Interviewer: What surface of the target does this antibody Fv cover?

Designer: A largely helical face of a DUF3077 domain-containing protein from Pseudomonas, where hydrophobic side chains lie among polar and charged ones. All structures and binding changes here are computed, with no measurement to confirm them.

Interviewer: The target sequence is: MKKIVPDPPRVLSYLTLSSDLSPEDASTEAEALMICLHQILDLYFDSSDQDKRQTLINTSLYLSQLLQPLTRHAAGAQP

The starting Fv is: VH: QVQLQESGPGLVKPSETLSLTCSISGVVDEFNLWSWIRQSPGKGLEWIGYITIDAYTRYNPSLKSRLTISVDTSKNQFSLKITSVTAADTAVYYCASYDFVEDQGFQYWGQGTPVTVSS VL: EIVLTQSPATLSVSPGGRASLSCRASQSISNYLSWYQQKPGQAPRLVIYGASNLATDISPRFSGSRSGTDFNLTISRMQSGDFAVYFCQQSVSLPFTFGQGTKLEIK

Computed backbone of the complex, before any changes:
């Protein structure tokens, strides 16, 4: 049987945040991404279509990969 | 792996507030739907609600008006409060984890804690 | 809300036998159906997810199937540890709902 469970989230290795991004702006973007994830979660439980649900999962994984560096930047931590 | 453990008073008086805490060991991220589920002889298993790590909640409409689920990420804990309890709230209460992106049902459960509503 | 109706309420099976448990959904839920095993005094344990996928560390003697809104859990070569109560649960929409259970007992 083919496994259809997505891989765990990972940090996007080909993108970095601008060094000019303020912690305040990073926090604002992180909040916006969390709102998007909540909306995806609501859409997920609004559909029984397997392809749409898989798309929403895949999209959530990509958006989540942006959250990790943004929350780190908002807290003032550096790579 | 994730481990869950419920704690709280086992006896609650009618009209008072039921309050439980679930301690989480393991990875805590935005994809987990940290849930409360209860089981009674009359109603079987009933999903109460979930909370995400950033405090986004969804509640069972049948309980929503009396229900609060909260999270404390600094302690890796989430909690349940049900106000104005009656005998119908007597049940074994479980905390459980549903990973939204893995979509494999409730894979992790606490051991359950019995709560009796009685004078 | 989606109602899951399990049948039979109780099923008696001899050790080494084969059990088939039914769960019917009140509306289409695609394959978003899980099965749980619960022994006395214990929490439910996930055995099948996505209608037909084995959960981690579950014997392949367990299998799940779907036909439309009808779902079955089959347990072959029944062992002593398989006699328990079984619940189905849908994860297509909130509130998540469970069937009322099928007690699988020794004949």
């Amino acid at each position: 049987m083919k496994k259809i469970v997505p891989d765990p989230p990972r940090v996007l290795s080909y993108l970095t945040l601008s060094s000019d991004l303020s912690p305040e702006d990073a926090s604002t973007e992180a909040e916006a991404l969390m709102i998007c994830l909540h909306q995806i979660l609501d859409l997920y439980f609004d559909s029984s279509d397997q392809d749409k649900r898989q798309t929403l999962i895949n999209t959530s994984l990509y958006l989540s990969q942006l959250l990790q560096p943004l929350t780190r930047h908002a807290a003032g931590a550096q790579p | 792996q994730v481990q869950l453990q419920e704690s709280g008073p086992g006896l609650v008086k009618p009209s008072e507030t039921l309050s439980l805490t679930c301690s989480i060991s393991g990875v805590v991220d935005e994809f987990n739907l940290w849930s409360w589920i209860r089981q009674s002889p009359g109603k079987g298993l009933e999903w109460i609600g979930y909370i995400t790590i950033d405090a986004y909640t969804r509640y069972n409409p049948s309980l929503k008006s009396r229900l609060t689920i909260s999270v404390d990420t600094s302690k890796n804990q989430f909690s349940l409060k049900i106000t104005s309890v009656t005998a119908a709230d007597t049940a074994v209460y479980y905390c459980a984890s549903y990973d939204f992106v893995e979509d494999q049902g409730f894979q992790y459960w606490g051991q359950g804690t019995p709560v009796t509503v009685s004078s | 809300e989606i109602v899951l109706t399990q049948s039979p309420a109780t099923l008696s099976v001899s050790p080494g036998g084969r059990a088939s448990l039914s769960c019917r959904a009140s509306q289409s839920i695609s394959n978003y159906l899980s099965w749980y095993q619960q022994k006395p005094g214990q929490a439910p344990r996930l055995v099948i997810y996505g209608a037909s996928n084995l959960a981690t560390d579950i014997s392949p003697r367990f299998s799940g199937s779907r036909s439309g809104t009808d779902f079955n859990l089959t347990i072959s070569r029944m062992q002593s540890g398989d006699f328990a109560v079984y619940f189905c649960q849908q994860s297509v929409s909130l509130p998540f709902t469970f069937g009322q259970g099928t007690k699988l007992e020794i004949k």

How are residues labelled?

Designer: Sequentially along each chain. H: and L: mark the binder's heavy and light chains; target residues have no prefix. Each variant is compared with the template, the best design so far.

Interviewer: H:Tyr56 in CDR-H2 lies against His38, Leu41 and Asp42, hydrogen-bonding to Asp42. Is H:Y56Q worse at binding than the template?

Designer: Yes, it is predicted to be worse. Glutamine hydrogen-bonds to His38 and Asp42 but loses Leu41, and L:Tyr32 loses its bond to Arg53. Polar contacts apparently cannot replace the ring's packing.

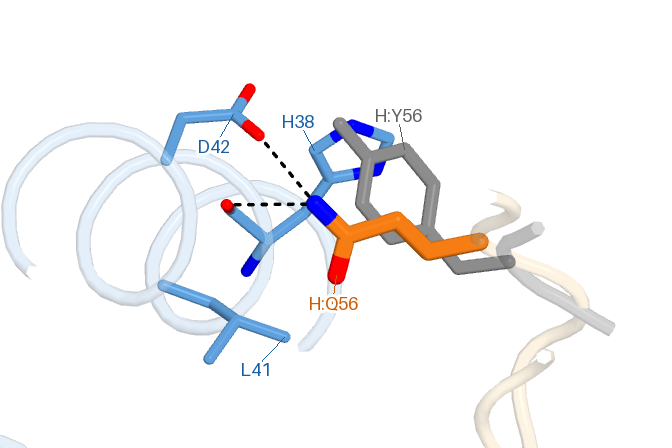
H:Y56Q beside His38, Leu41 and Asp42, with the old side chain gray, the new one orange and target residues blue. Each close-up shows one of several predicted models, with close polar atoms joined by dashes; some don't hold up in repeat predictions, and the text doesn't count them.

Interviewer: L:Val92 in CDR-L3 touches Ser48, and its backbone hydrogen-bonds to Arg53. True or false: L:V92F would boost affinity.

Designer: False; predicted affinity drops sharply. No reliable binding arrangement emerges, so crowding by the larger ring is only a guess.

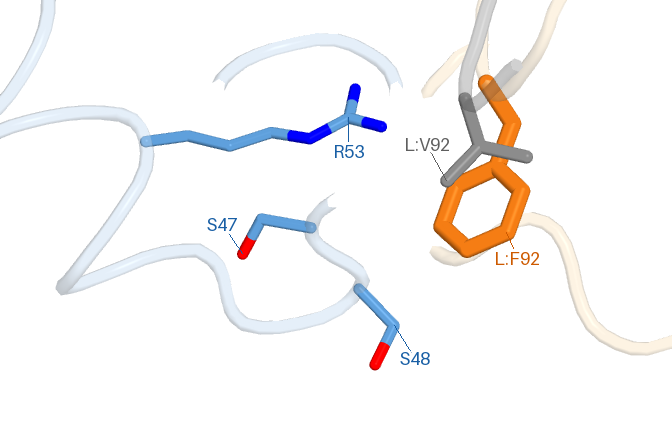
L:V92F beside Ser47, Ser48 and Arg53.

Interviewer: H:Phe100 in CDR-H3 nestles among Leu41, Tyr44, Ile57 and Ser60. Is H:F100W an upgrade?

Designer: Yes, a predicted upgrade, and it becomes the template. Tryptophan keeps Leu41, Tyr44 and Ser60 but loses Ile57, while H:Val101 loses Leu61 and L:Tyr32 its Arg53 bond. Those contacts don't explain the gain; perhaps the broader ring fills this mostly hydrophobic site better.

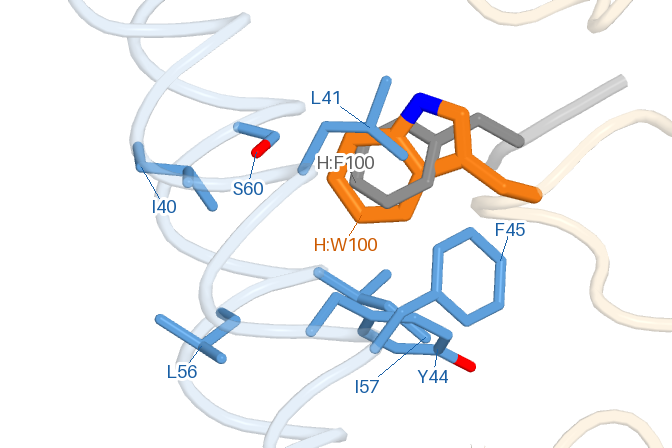
H:F100W among Leu41, Tyr44, Ile57 and Ser60.

Interviewer: H:Tyr98, in the same loop, rests on Phe45. Categorise H:Y98R: affinity-enhancing, affinity-reducing or affinity-neutral.

Designer: Strongly affinity-reducing, as modelled. Arginine finds no lasting partner on the target, and L:Ser30 loses its hydrogen bond to Gln50. A charge probably suits Phe45 less than an aromatic ring does.

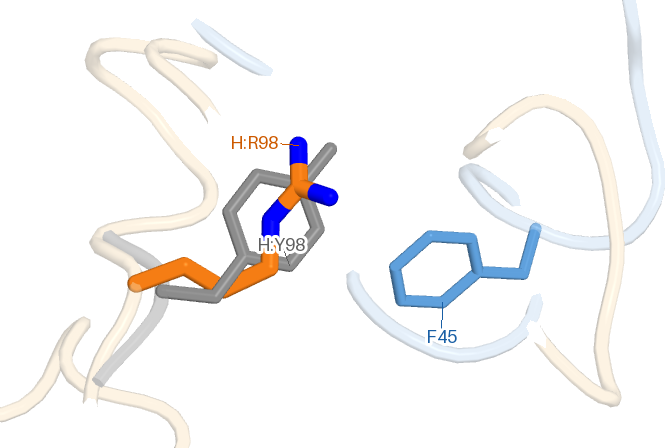
H:Y98R beside Phe45.

Interviewer: H:Tyr50 in CDR-H2 touches Leu41. Does H:Y50N bind worse?

Designer: No, it is predicted to be equivalent, so the template stays. Asparagine makes no persistent contact, while H:Trp100 picks up Ile40. This tyrosine's packing seems dispensable.

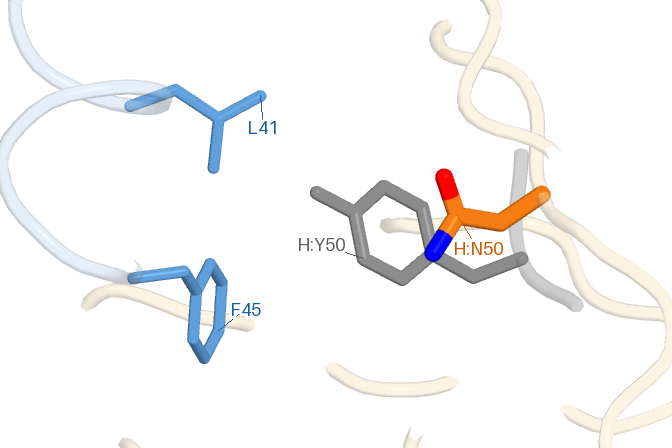
H:Y50N near Leu41 and Phe45.

Interviewer: L:Ile29 in CDR-L1 has no stable contact with the target. True or false: L:I29V would raise affinity.

Designer: False; computed affinity stays about level. Valine doesn't engage the target either, which probably explains it. The mutation isn't kept.

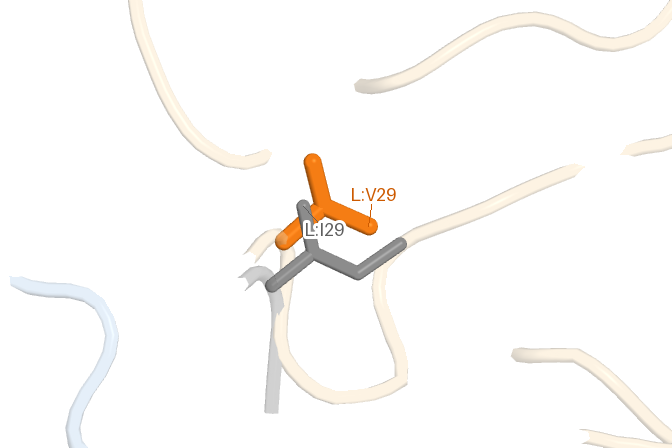
L:I29V, with no target residue close enough to draw.

Interviewer: H:Asp54 in CDR-H2 touches Met34 and hydrogen-bonds to His38. Is H:D54S an upgrade?

Designer: No, more of a predicted sidegrade, and aspartate stays. Serine keeps the His38 bond but loses Met34, while H:Trp100 gains Ile57. A small hydrogen-bonding group appears sufficient, even without charge.

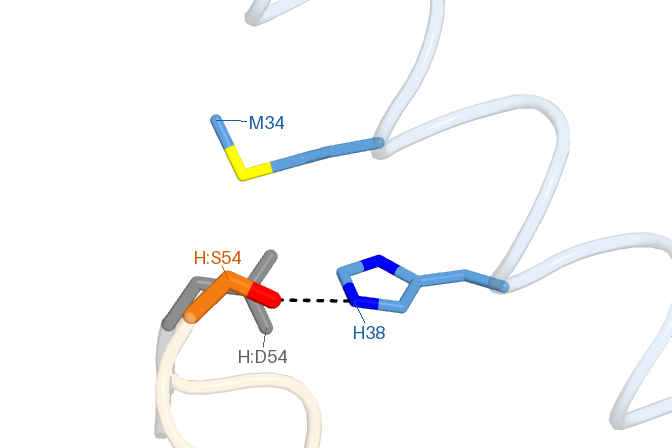
H:D54S beside Met34 and His38.

Interviewer: H:Trp100 sits against Leu41, Tyr44 and Ser60. How would you categorise H:W100Q?

Designer: Heavily affinity-reducing in the prediction. The variant cannot be placed reliably on the target. Presumably a flexible amide lacks the broad nonpolar surface this site needs.

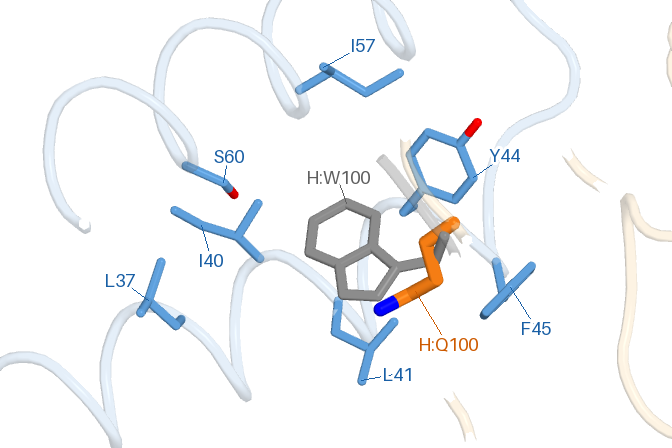
H:W100Q overlaid on the template's pose, among Leu41, Tyr44 and Ser60.

Interviewer: H:Phe31 in CDR-H1 covers Ser60, Leu61 and Ser64. Is H:F31Y a worse binder?

Designer: No, it is modelled as equivalent and isn't carried forward. Tyrosine keeps Leu61 and hydrogen-bonds to Ser64 and the Ser60 backbone, while H:Val101 regains Leu61. The new bonds may only repay the cost of stripping water from the hydroxyl.

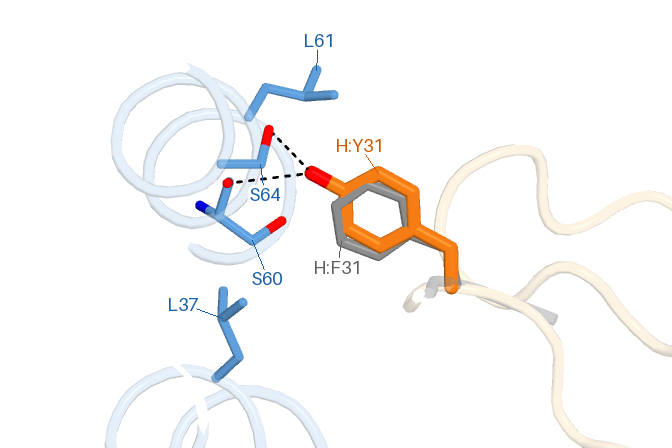
H:F31Y beside Ser60, Leu61 and Ser64.

Interviewer: Back to H:Tyr50, against Leu41. True or false: H:Y50K would strengthen binding.

Designer: False; expected affinity goes down. Lysine only grazes Leu41, although H:Trp100 gains Ile40. Since asparagine is tolerated, the likely problem is placing a positive charge beside a hydrophobic patch, more than losing the ring.

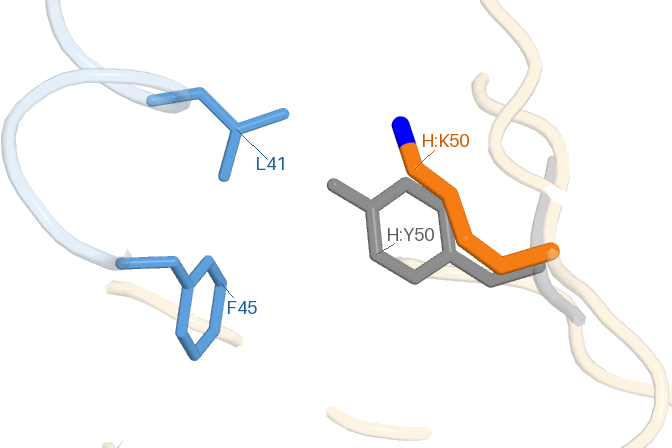
H:Y50K near Leu41 and Phe45.

Interviewer: H:W100H puts a smaller ring where tryptophan meets Leu41, Tyr44 and Ser60. An upgrade?

Designer: No, a large predicted downgrade, with no trustworthy complex to inspect. Aromatic character alone seems insufficient: histidine is probably too small and polar.

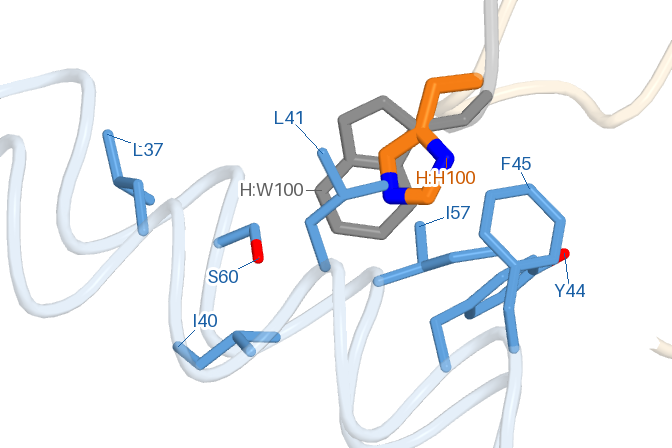
H:W100H overlaid on the template's pose, among Leu41, Tyr44 and Ser60.

Interviewer: H:Glu30 in CDR-H1 leans on Leu67. Is H:E30I enhancing, reducing or neutral?

Designer: Affinity-enhancing, as computed, and it joins H:F100W in the template. Isoleucine instead meets Pro6, in the target's N-terminal loop. A nonpolar side chain plausibly suits the proline ring and is easier to bury than a carboxylate.

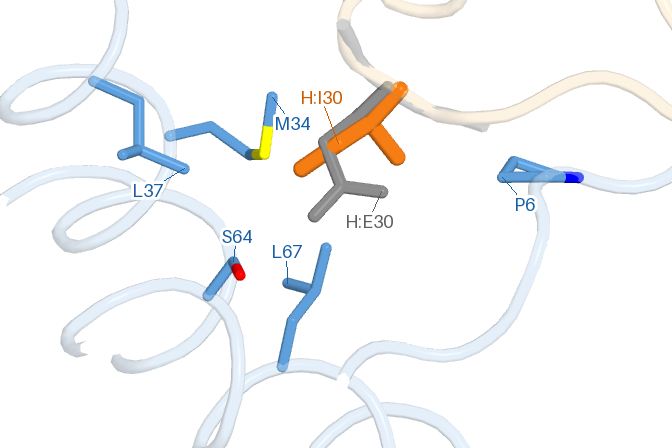
H:E30I with Pro6, Ser64 and Leu67.

Interviewer: H:Tyr56 still spans His38, Leu41 and Asp42. Is H:Y56R worse than this template?

Designer: Yes, it is predicted to be far worse, and its placement is uncertain. Arginine could in principle pair with Asp42, but as with glutamine, the missing ring seems to matter more.

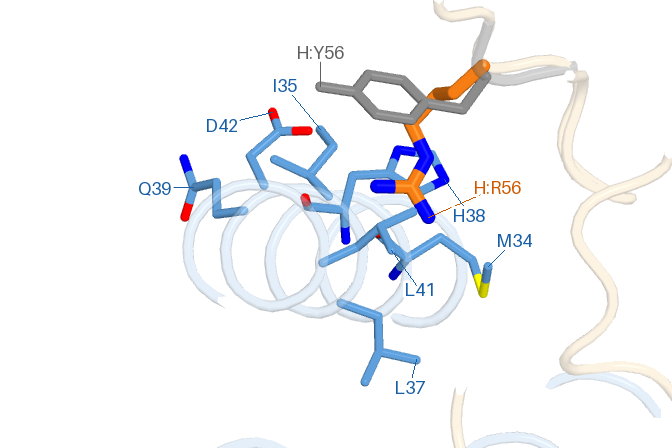
H:Y56R overlaid on the template's pose, near His38, Leu41 and Asp42.

Interviewer: H:Trp100 now touches Phe45 as well as Leu41, Tyr44 and Ser60. True or false: H:W100Q would boost affinity in this template.

Designer: False; predicted affinity again falls steeply, with no dependable bound structure. H:Ile30 apparently cannot make up for losing the large ring.

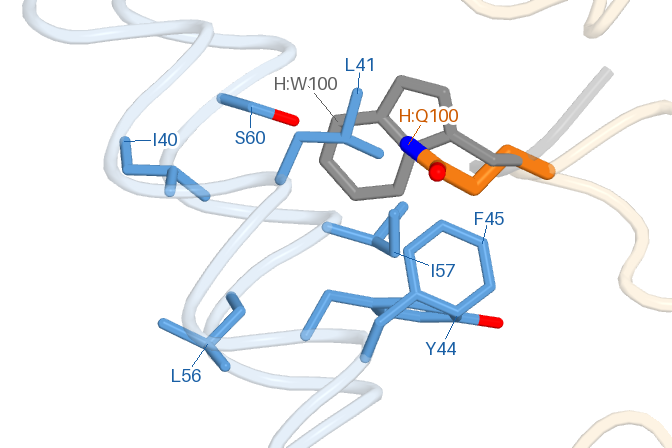
H:W100Q among Leu41, Tyr44, Phe45 and Ser60.

Interviewer: H:Y56K replaces the tyrosine lying on His38 and Leu41 and bonded to Asp42. Is that an upgrade?

Designer: No, a severe downgrade in the modelling, with new contacts too uncertain to describe. Glutamine, arginine and lysine together suggest that flexible polar chains replace this ring poorly, especially when positively charged.

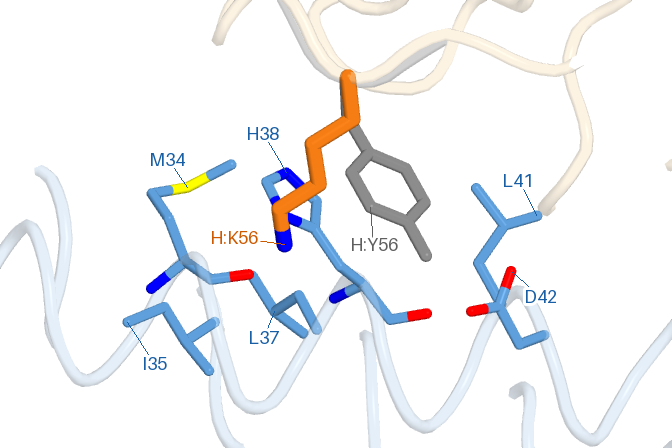
H:Y56K overlaid on the template's pose, near His38, Leu41 and Asp42.

Interviewer: Which design is best overall?

Designer: The one carrying H:F100W and H:E30I. It is predicted to bind far better than the start, with a confidently modelled interface.

Its sequence is: VH: QVQLQESGPGLVKPSETLSLTCSISGVVDIFNLWSWIRQSPGKGLEWIGYITIDAYTRYNPSLKSRLTISVDTSKNQFSLKITSVTAADTAVYYCASYDWVEDQGFQYWGQGTPVTVSS VL: EIVLTQSPATLSVSPGGRASLSCRASQSISNYLSWYQQKPGQAPRLVIYGASNLATDISPRFSGSRSGTDFNLTISRMQSGDFAVYFCQQSVSLPFTFGQGTKLEIK

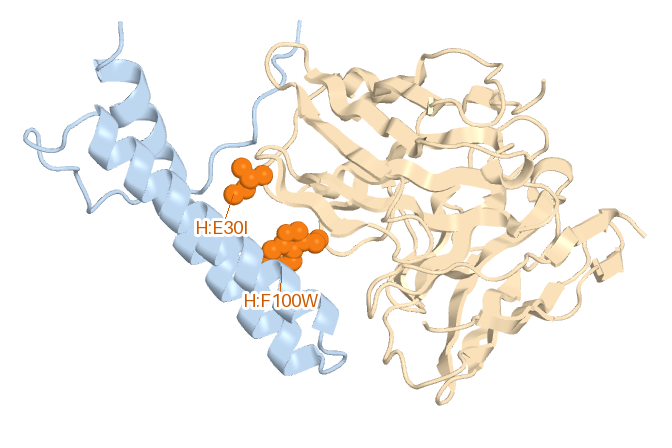
The final complex, with the target pale blue, the binder pale orange, and the H:F100W and H:E30I side chains as orange spheres.

Interviewer: What does this target want from a binder?

Designer: The predictions favor hydrophobic cover over Leu41, Tyr44 and Phe45. That means a large aromatic at H:100, with tryptophan the best tried, and retaining H:Tyr56 and H:Tyr98. At the edges, they favor nonpolar H:Ile30 against Pro6 and compact L:Val92 beside Ser48.

Other modelled contacts are untested by mutation: H:Leu33, L:Leu94 and L:Phe96 gather around Phe45, while salt bridges join H:Arg58 to Asp42 and H:Asp103 to Arg53.

There is room for tyrosine at H:31, asparagine at H:50, serine at H:54 or valine at L:29, without expected gain. The predictions disfavor smaller polar residues at H:100, glutamine at H:56, a bulky ring at L:92, and positive charge at H:50, H:56 or H:98.